The binder, an antibody Fv, covers a largely helical surface of a bacterial TNase-like domain-containing protein, where hydrophobic patches lie among charged side chains. All structures here are models, and the effects on binding are computed from them rather than measured.

Target: MDGRGLGAFVERVSDGDTLELVYSLEFGIVRRARARLIGVDTAETFGRAPGSTERVDGERQAAFVRDWVAAGVTPPRQAWPFVALVHGADKYGRDLVDLVRVRDGRSLVADLVAAFPSVAQGARLAGSG

Starting design: VH: QVQLQQSGAELVKPGASVKLSCKASGYFTDDAHFYWVKQRPGQGLEWIGEIFNSKDVANFNEKFKSKATLTVDKSSSTAYMQLSSLTSEDSAVYYCTRGPFAGYWGQGTLVTVSA VL: DIQMTQSPASLSVSVGETVTITCRASENINNQVAWYQQKQGKSPQLLVYASSILGDGVPSRFSGSGSGTQYSLKINSLQSEDFGSYYCQHYFNTPFTFGGGTKLEIK

Structure prediction before any mutation:
């Protein structure tokens, strides 16, 4: 039951499932966090050969996430264009999140999985045939 | 929010080369993924190829592999396509876009190859 | 290379009618399909991606559907601004080929 949401701004998309966020907290406090998108596993780009399927897939997935985030940013003075739904943290201190885009209510995880079904955790095992 | 501004129309002679540009502005433009599309007058769309910013990854439609060279200048968020050994078959509008299905398209650059 | 066979090549229809445009892929493309609208003299604009997800700002009278090799774009209650050309595209693997297009004209 981890539906608690925080106003959020995206500072960086590191790869398709890893982001650097700033949260809006009570009393005007902000917190920077490394975040991982919950329930997805995008293709790895770091350490992969140029032109390899894994690297190319990872680059396309990251490009989708960057464009998805960009579409949520209206004029440059938006303070909190997203809601981060925080579902805990991993052992490296990254928050496990989904982002909801305030302007239209869309979920980043849902839209990413729809665009690239293979990123859903476990999906690659079922889709081999 | 993201905008793609392409270079102006080109009138060139057969056998020459031309270099087209596409500058991205807006959110996350320094990590852009570009691809290029050809459209001859009154015709449909042809995918030419793609390039990822700062990754040295370029993939081509085999039809265009010897015709087009794709490069990117990350510091200016500008993609380039050079078309070589021009013929009348290369006369077309060339579009740049972000990503395989992004909603951001450049305005197009008309290339006219005329003796 | 995956071929996208789009039909019909053209349609003449009246405002208020419902239109369906189809694309058949030469192999399974796992919903990795986009649809574009191109008005005369303009750049294409995204309508649908992932077979059925509307692009930003696209009116709800547009809808996409399909799976496997068979995909459709539907326009309900056609408006005067909907006339133009429509293209499907797969993004399953390179090259990301387009369908041949459908020219939608006013009757």
């Amino acid at each position: 039951m981890d539906g608690r949401g925080l106003g959020a701004f995206v500072e960086r998309v590191s790869d398709g499932d890893t982001l650097e966020l700033v949260y809006s907290l009570e009393f005007g406090i902000v917190r920077r966090a490394r975040a991982r998108l919950i329930g997805v596993d995008t293709a790895e780009t770091f350490g992969r050969a140029p032109g390899s399927t894994e690297r190319v897939d990872g680059e396309r997935q990251a490009a989708f996430v960057r464009d998805w985030v960009a579409a949520g940013v209206t004029p440059p003075r938006q303070a909190w264009p997203f809601v981060a739904l925080v579902h805990g943290a991993d052992k490296y201190g990254r928050d496990l999140v989904d982002l909801v885009r305030v302007r239209d209510g869309r979920s980043l995880v849902a839209d990413l999985v729809a665009a690239f079904p293979s990123v859903a955790q476990g999906a690659r095992l079922a889709g081999s045939g | 929010q993201v905008q793609l501004q392409q270079s102006g129309a080109e009138l060139v002679k057969p056998g020459a080369s031309v270099k087209l540009s596409c500058k991205a502005s807006g959110y996350f433009t320094d990590d852009a993924h570009f691809y290029w599309v050809k459209q001859r007058p009154g015709q449909g769309l042809e995918w030419i190829g793609e390039i990822f910013n700062s990754k040295d990854v370029a993939n081509f439609n085999e039809k265009f592999k010897s015709k087009a060279t794709l490069t990117v200048d990350k510091s200016s968020s500008t993609a380039y396509m050079q078309l070589s050994s021009l013929t009348s078959e290369d006369s077309a509008v060339y579009y740049c876009t972000r990503g395989p299905f992004a909603g951001y398209w450049g305005q197009g650059t008309l290339v006219t190859v005329s003796a | 290379d995956i071929q996208m066979t789009q039909s019909p090549a053209s349609l003449s229809v009246s405002v208020g009618e419902t239109v369906t445009i189809t694309c058949r892929a030469s192999e399974n493309i796992n919903n990795q399909v986009a649809w574009y609208q191109q008005k005369q003299g303009k750049s294409p604009q995204l309508l649908v991606y992932a077979s059925s997800i509307l692009g930003d700002g696209v009116p709800s009278r547009f809808s996409g559907s399909g799976s496997g090799t068979q995909y459709s774009l539907k326009i309900n209650s056609l408006q005067s601004e909907d006339f133009g050309s429509y293209y499907c595209q797969h993004y399953f693997n390179t090259p990301f080929t387009f369908g041949g297009g459908t020219k939608l004209e006013i009757k």

Numbering is sequential along each chain. The baseline is the best design so far, and each variant is built on it and compared with it.

## Variant 1

Q: What does heavy Y27N + light Y49H do to these CDR-H1 and framework tyrosines?

A: It is predicted to impair binding severely. Heavy Tyr27 lies against target Phe9, Val69, Ala70 and Val73 and hydrogen-bonds to the Val10 backbone; light Tyr49 meets target Phe64 and Ala115. The variant cannot be placed reliably. Smaller polar residues may cover these nonpolar patches poorly, but neither edit is isolated.

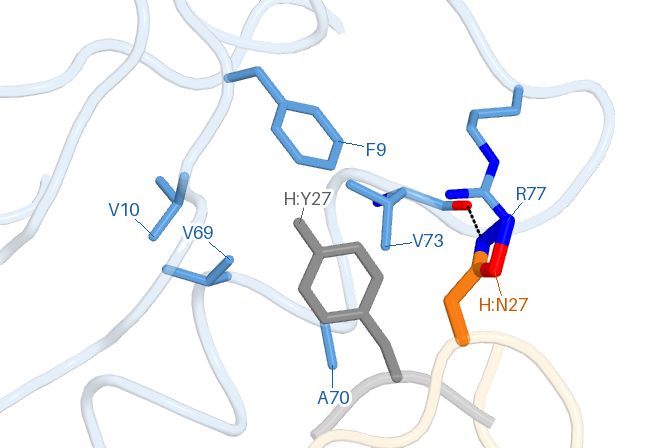
Heavy Y27N near target Phe9, Val69 and Val73, with the old side chain gray, the new one orange and the target blue. Throughout, dashed lines are the polar contacts of just the one model drawn; only those that persist from model to model count as bonds in the text.

## Variant 2

Q: How does heavy Y27W + F52T, in CDR-H1 and CDR-H2, fare?

A: Predicted affinity is much lower, and the binding orientation is uncertain. Threonine probably cannot replace heavy Phe52 against target Val56, Glu59 and Arg60, and tryptophan may be too bulky. Either could be responsible.

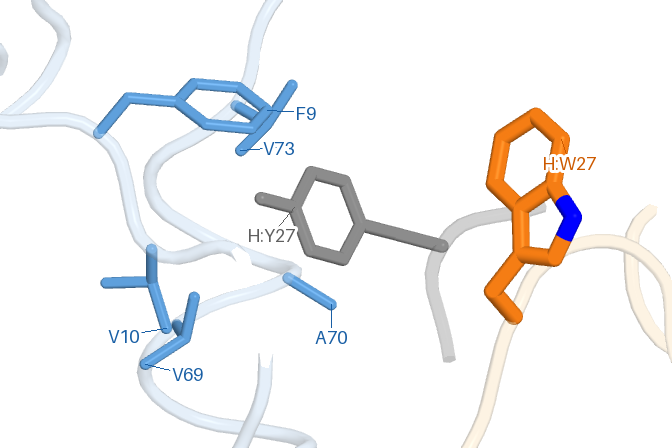
Heavy Y27W, overlaid on the baseline pose, near target Phe9, Val69 and Val73.

## Variant 3

Q: What about heavy Y27M alone?

A: Predicted affinity is essentially unchanged, so the baseline stays. Methionine keeps target Ala70 and Val73 but gives up Phe9, Val69 and the hydrogen bond. Nonpolar coverage of the helix appears sufficient here.

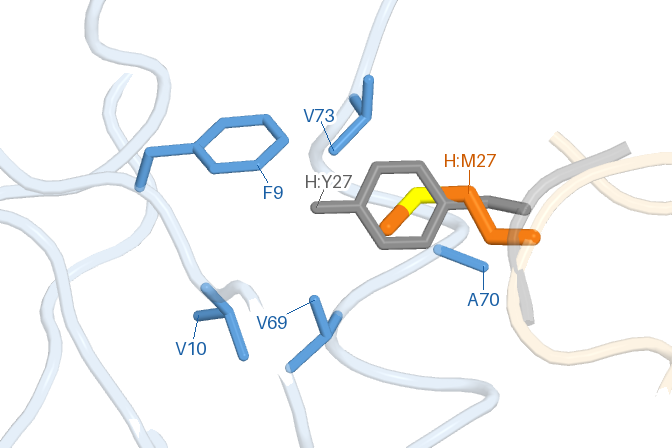
Heavy Y27M beside target Ala70 and Val73.

## Variant 4

Q: What follows from light Y49S + F96Y, in the framework and CDR-L3?

A: The pair is expected to hurt, and yields no dependable model. Serine removes the ring that covers target Phe64 and Ala115, while tyrosine adds a hydroxyl to the ring against target Arg60. Their effects cannot be separated.

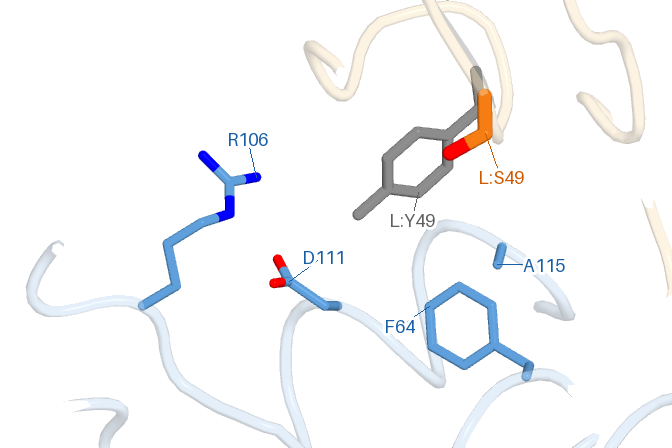
Light Y49S near target Phe64 and Ala115.

## Variant 5

Q: How does heavy F28E in CDR-H1 + light Y49L compare?

A: It is computed to be strongly unfavorable. Heavy Phe28 nestles against target Val13, Arg66 and Val69, where burying a carboxylate could be costly. Light Tyr49 also loses its ring, and with the pose unresolved, the cause remains open.

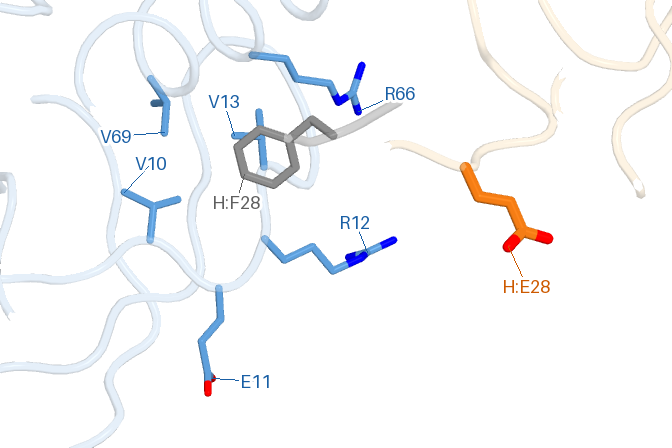
Heavy F28E, overlaid on the baseline pose, near target Val13, Arg66 and Val69.

## Variant 6

Q: What does heavy P100V + F101I do in CDR-H3?

A: It is predicted to improve binding and becomes the baseline. Heavy Pro100 has no consistent contact, whereas valine reaches target Arg60 and Phe116. Heavy Ile101 keeps target Phe64 but lets go of Ala115, and light Asn30 and Gln32 gain target Pro117. Together, the branched side chains may seat the loop better.

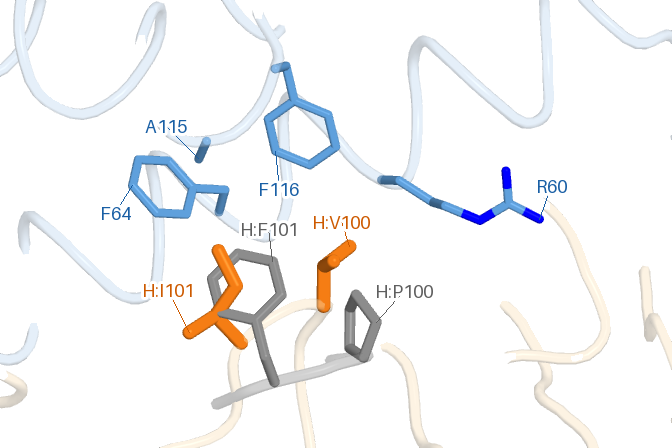
Heavy P100V + F101I with target Arg60, Phe64, Ala115 and Phe116.

## Variant 7

Q: What happens with light Y91F in CDR-L3?

A: The predicted effect is strongly negative. Light Tyr91 only grazes target Ala115, and phenylalanine makes no lasting contact. Light Tyr49 also loses Ala115, while heavy Tyr27 gains target Phe9. The hydroxyl seems important, though these contacts hardly explain so large a drop.

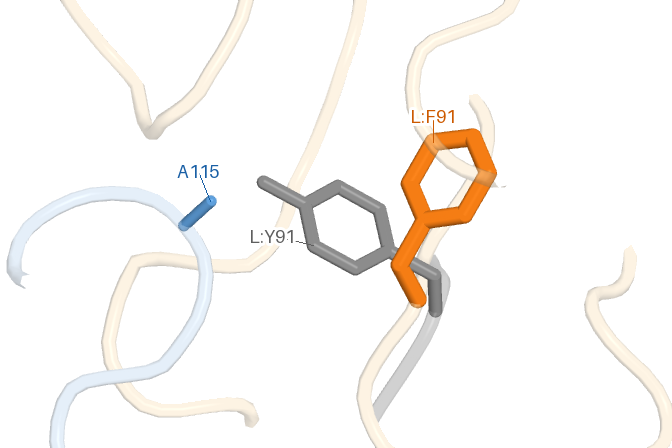
Light Y91F beside target Ala115.

## Variant 8

Q: How does heavy F28T + light I53T, in CDR-H1 and CDR-L2, perform?

A: Predicted affinity is lower. Heavy Thr28 loses the phenylalanine's contacts, and light Thr53 merely brushes target Arg106 and Ala114, where isoleucine rests on Asp111 and Ala114. Contacts with target Pro50, Val56 and Ala115 lapse elsewhere. Both edits shrink nonpolar surface, a plausible shared cost.

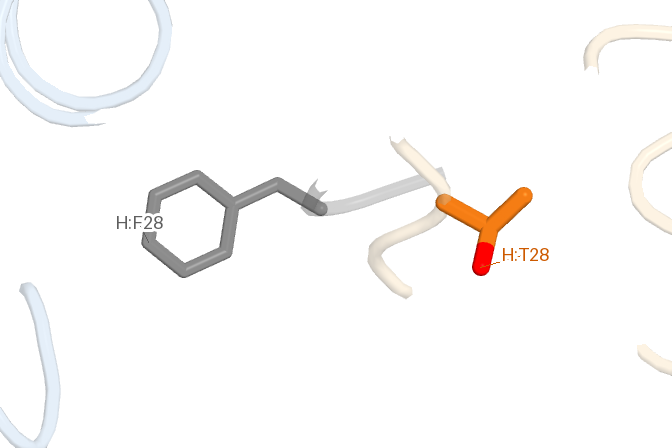
Heavy F28T, with the old binder overlaid on the new pose and no target residue close enough to draw.

## Variant 9

Q: What is the effect of light T94D in CDR-L3?

A: It is computed to be favorable and is carried forward. Threonine scarcely reaches target Arg60, but aspartate forms a salt bridge with it. This single edit suggests that the arginine, already paired with heavy Glu50 in the starting design, can use another acidic partner.

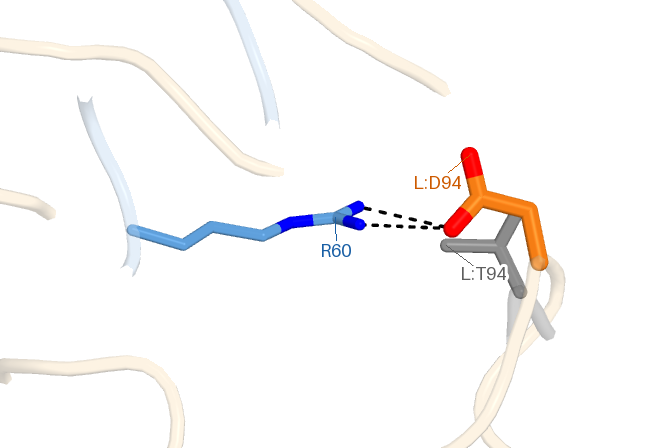
Light T94D beside target Arg60.

## Variant 10

Q: What does heavy D31N in CDR-H1 + light I53F bring?

A: The pair is expected to hurt badly, and no trustworthy pose emerges. Heavy Asp31 lies against target Arg66, so neutralizing it may remove an attraction. Light Ile53 only skims target Arg106, Asp111 and Ala114, and a ring might fit poorly there. Neither explanation is tested alone.

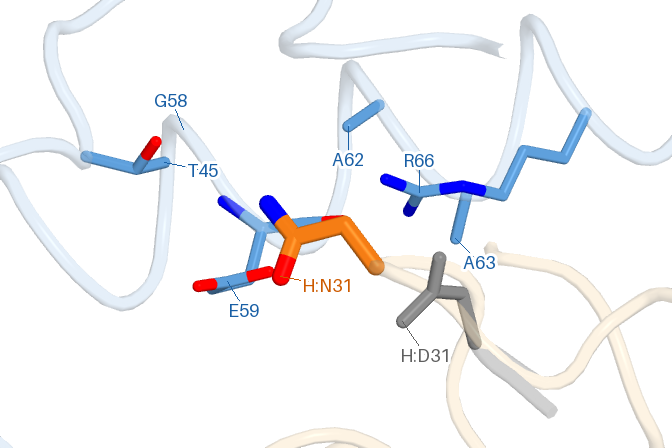
Heavy D31N, overlaid on the baseline pose, near target Glu59, Ala63 and Arg66.

## Variant 11

Q: How does heavy N59E in CDR-H2 fare?

A: Predicted affinity falls sharply. Asparagine lightly touches target Val56 and Arg60, while the glutamate variant has no reliable placement, so contacts cannot explain the result. A further acid might crowd heavy Glu50 and light Asp94 around that arginine.

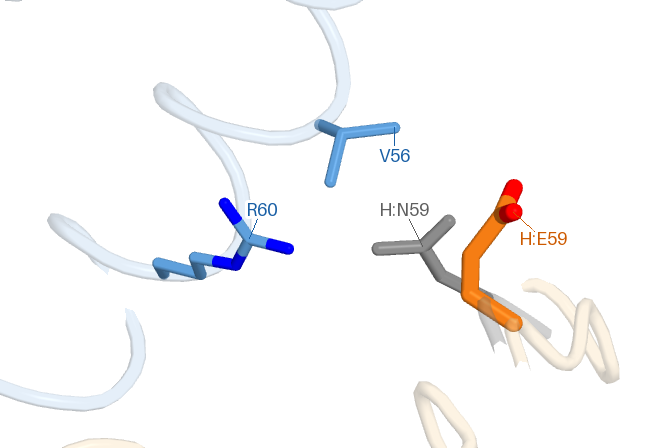
Heavy N59E near target Val56 and Arg60.

## Variant 12

Q: What results from heavy K55S in CDR-H2 + light F96L?

A: The predicted effect is positive, giving a new baseline. Heavy Lys55 lies against target Arg55 and Glu59; serine withdraws, perhaps easing repulsion from the arginine. Light Leu96 only grazes target Arg60, which heavy Phe52 also releases. Meanwhile, heavy Ile101 and light Tyr91 gain target Phe116, and Tyr91 hydrogen-bonds to the Ala115 backbone. The credit belongs to the pair.

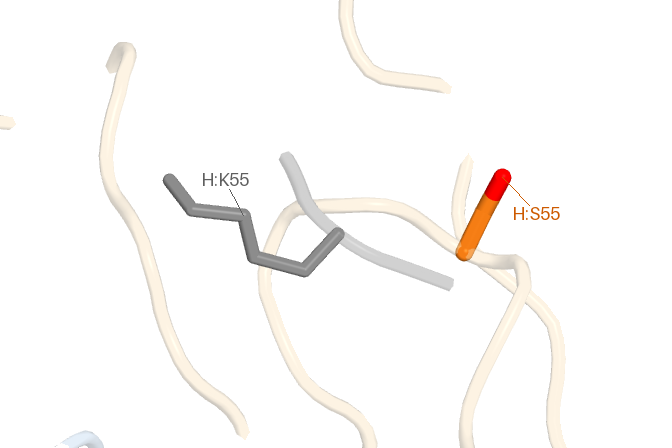
Heavy K55S, with the old binder overlaid on the new pose and no target residue close enough to draw.

## Variant 13

Q: What does heavy N53P in CDR-H2 + light Y91W do?

A: It is predicted to impair binding. Heavy position 53 stays off the target. Light Trp91 keeps the hydrogen bond and target Phe116 and adds packing on Ala115. However, heavy Val100 loses Phe116 and light Tyr49 loses Ala115, although heavy Phe52 regains target Arg60. The larger ring may displace neighbors, or proline may strain its loop.

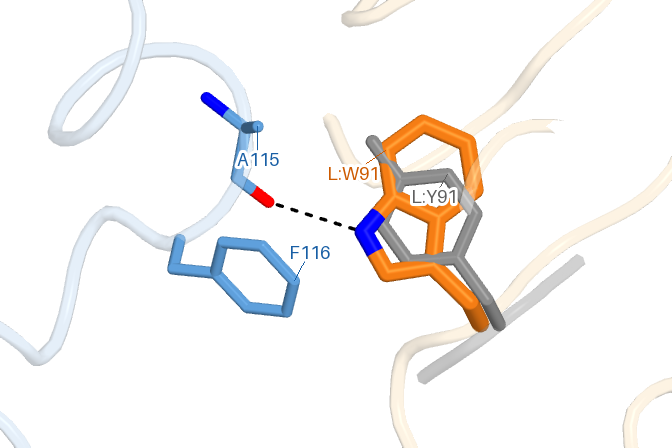
Light Y91W with target Ala115 and Phe116.

## Variant 14

Q: And light Y91W + heavy G103D in CDR-H3?

A: This is computed to be unfavorable. Neither residue at heavy 103 engages the target, and tryptophan makes the same contacts as before. Light Tyr49 again loses target Ala115, and heavy Ile101 loses Phe116, while heavy Gln1 gains target Pro75. The repetition suggests crowding by tryptophan without isolating it.

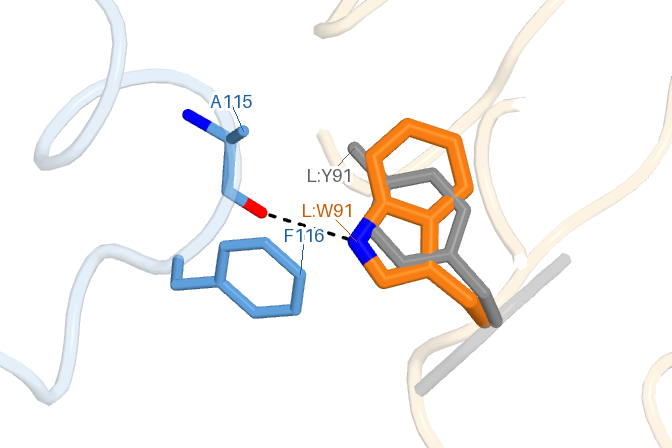
Light Y91W beside target Ala115 and Phe116.

## Variant 15

Q: What does heavy H33A do in CDR-H1?

A: The predicted effect is neutral, and the edit is not kept. Histidine rests on target Glu59 and Ala63, whereas alanine just reaches Ala63. That packing apparently contributes little overall.

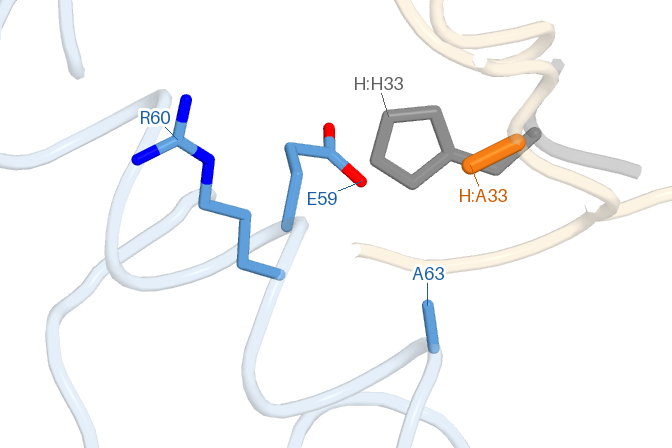
Heavy H33A near target Glu59, Arg60 and Ala63.

## Variant 16

Q: How does light N93S in CDR-L3 compare?

A: Predicted affinity is about the same, leaving the baseline in place. Neither side chain consistently touches the target, which probably explains the tolerance.

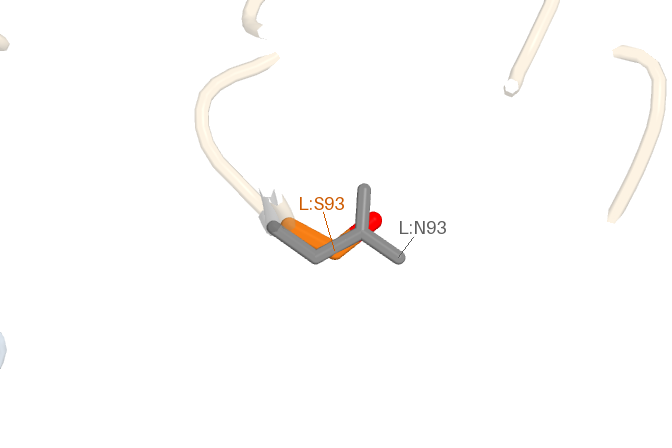
Light N93S, with no target residue close enough to draw.

## Variant 17

Q: What comes of heavy F28T + light N30D in CDR-L1?

A: The pair is expected to hurt. Light Asp30 keeps asparagine's contact with target Pro117, but heavy Thr28 again abandons target Val13, Arg66 and Val69. Heavy Tyr27 loses target Val73, while heavy Phe52 regains Arg60. The missing ring is the likelier cause, though the added charge may contribute.

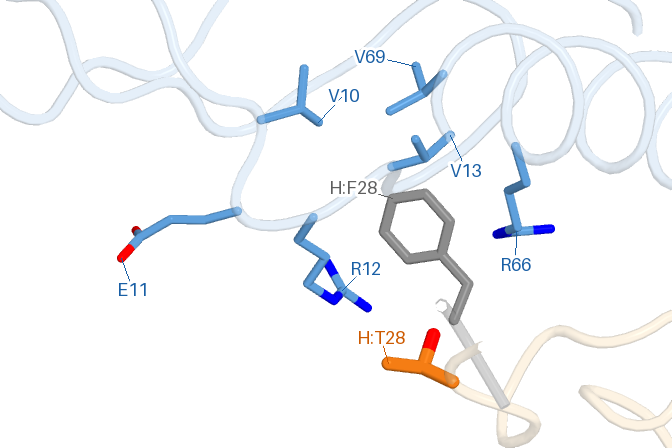
Heavy F28T near target Val13, Arg66 and Val69.

## What the target favors

The best design is variant 12, carrying heavy K55S + P100V + F101I and light T94D + F96L. Its interface is modelled with confidence, and its predicted affinity is far higher than the starting design's.

Final design: VH: QVQLQQSGAELVKPGASVKLSCKASGYFTDDAHFYWVKQRPGQGLEWIGEIFNSSDVANFNEKFKSKATLTVDKSSSTAYMQLSSLTSEDSAVYYCTRGVIAGYWGQGTLVTVSA VL: DIQMTQSPASLSVSVGETVTITCRASENINNQVAWYQQKQGKSPQLLVYASSILGDGVPSRFSGSGSGTQYSLKINSLQSEDFGSYYCQHYFNDPLTFGGGTKLEIK

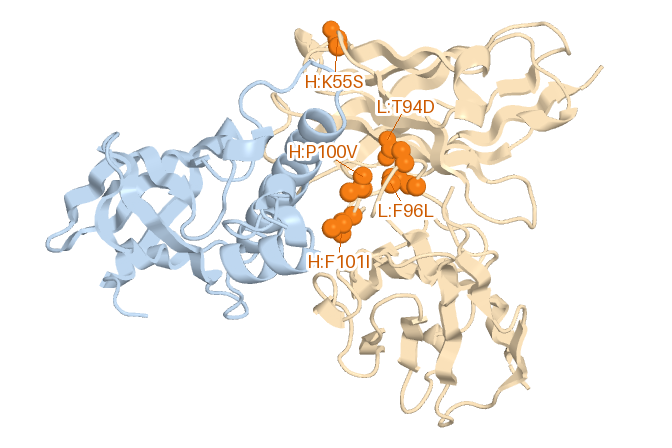
The final complex, with the target pale blue, the binder pale orange and side chains that differ from the start as orange spheres.

The predictions favor nonpolar coverage of the target's hydrophobic patches: phenylalanine at heavy 28 against Val13 and Val69, tyrosine or methionine at heavy 27 against Ala70 and Val73, and branched residues at heavy 100 and 101 around Phe64 and Phe116. They also favor tyrosines at light 49 and 91 near target Ala115, the latter hydrogen-bonding to its backbone.

Well-placed charges complete the modelled interface. Heavy Glu50 and light Asp94 pair with target Arg60, heavy Asp31 with Arg66, heavy Arg98 with Asp67, and light Asp56 with Arg103. Heavy 33 tolerates alanine and light 93 serine.

The clearest edits to avoid are light Y91F and heavy N59E, each strongly unfavorable in the predictions by itself. Replacing heavy Phe28 or light Tyr49, or enlarging light Tyr91, also looks unwise, although that evidence comes only from paired edits.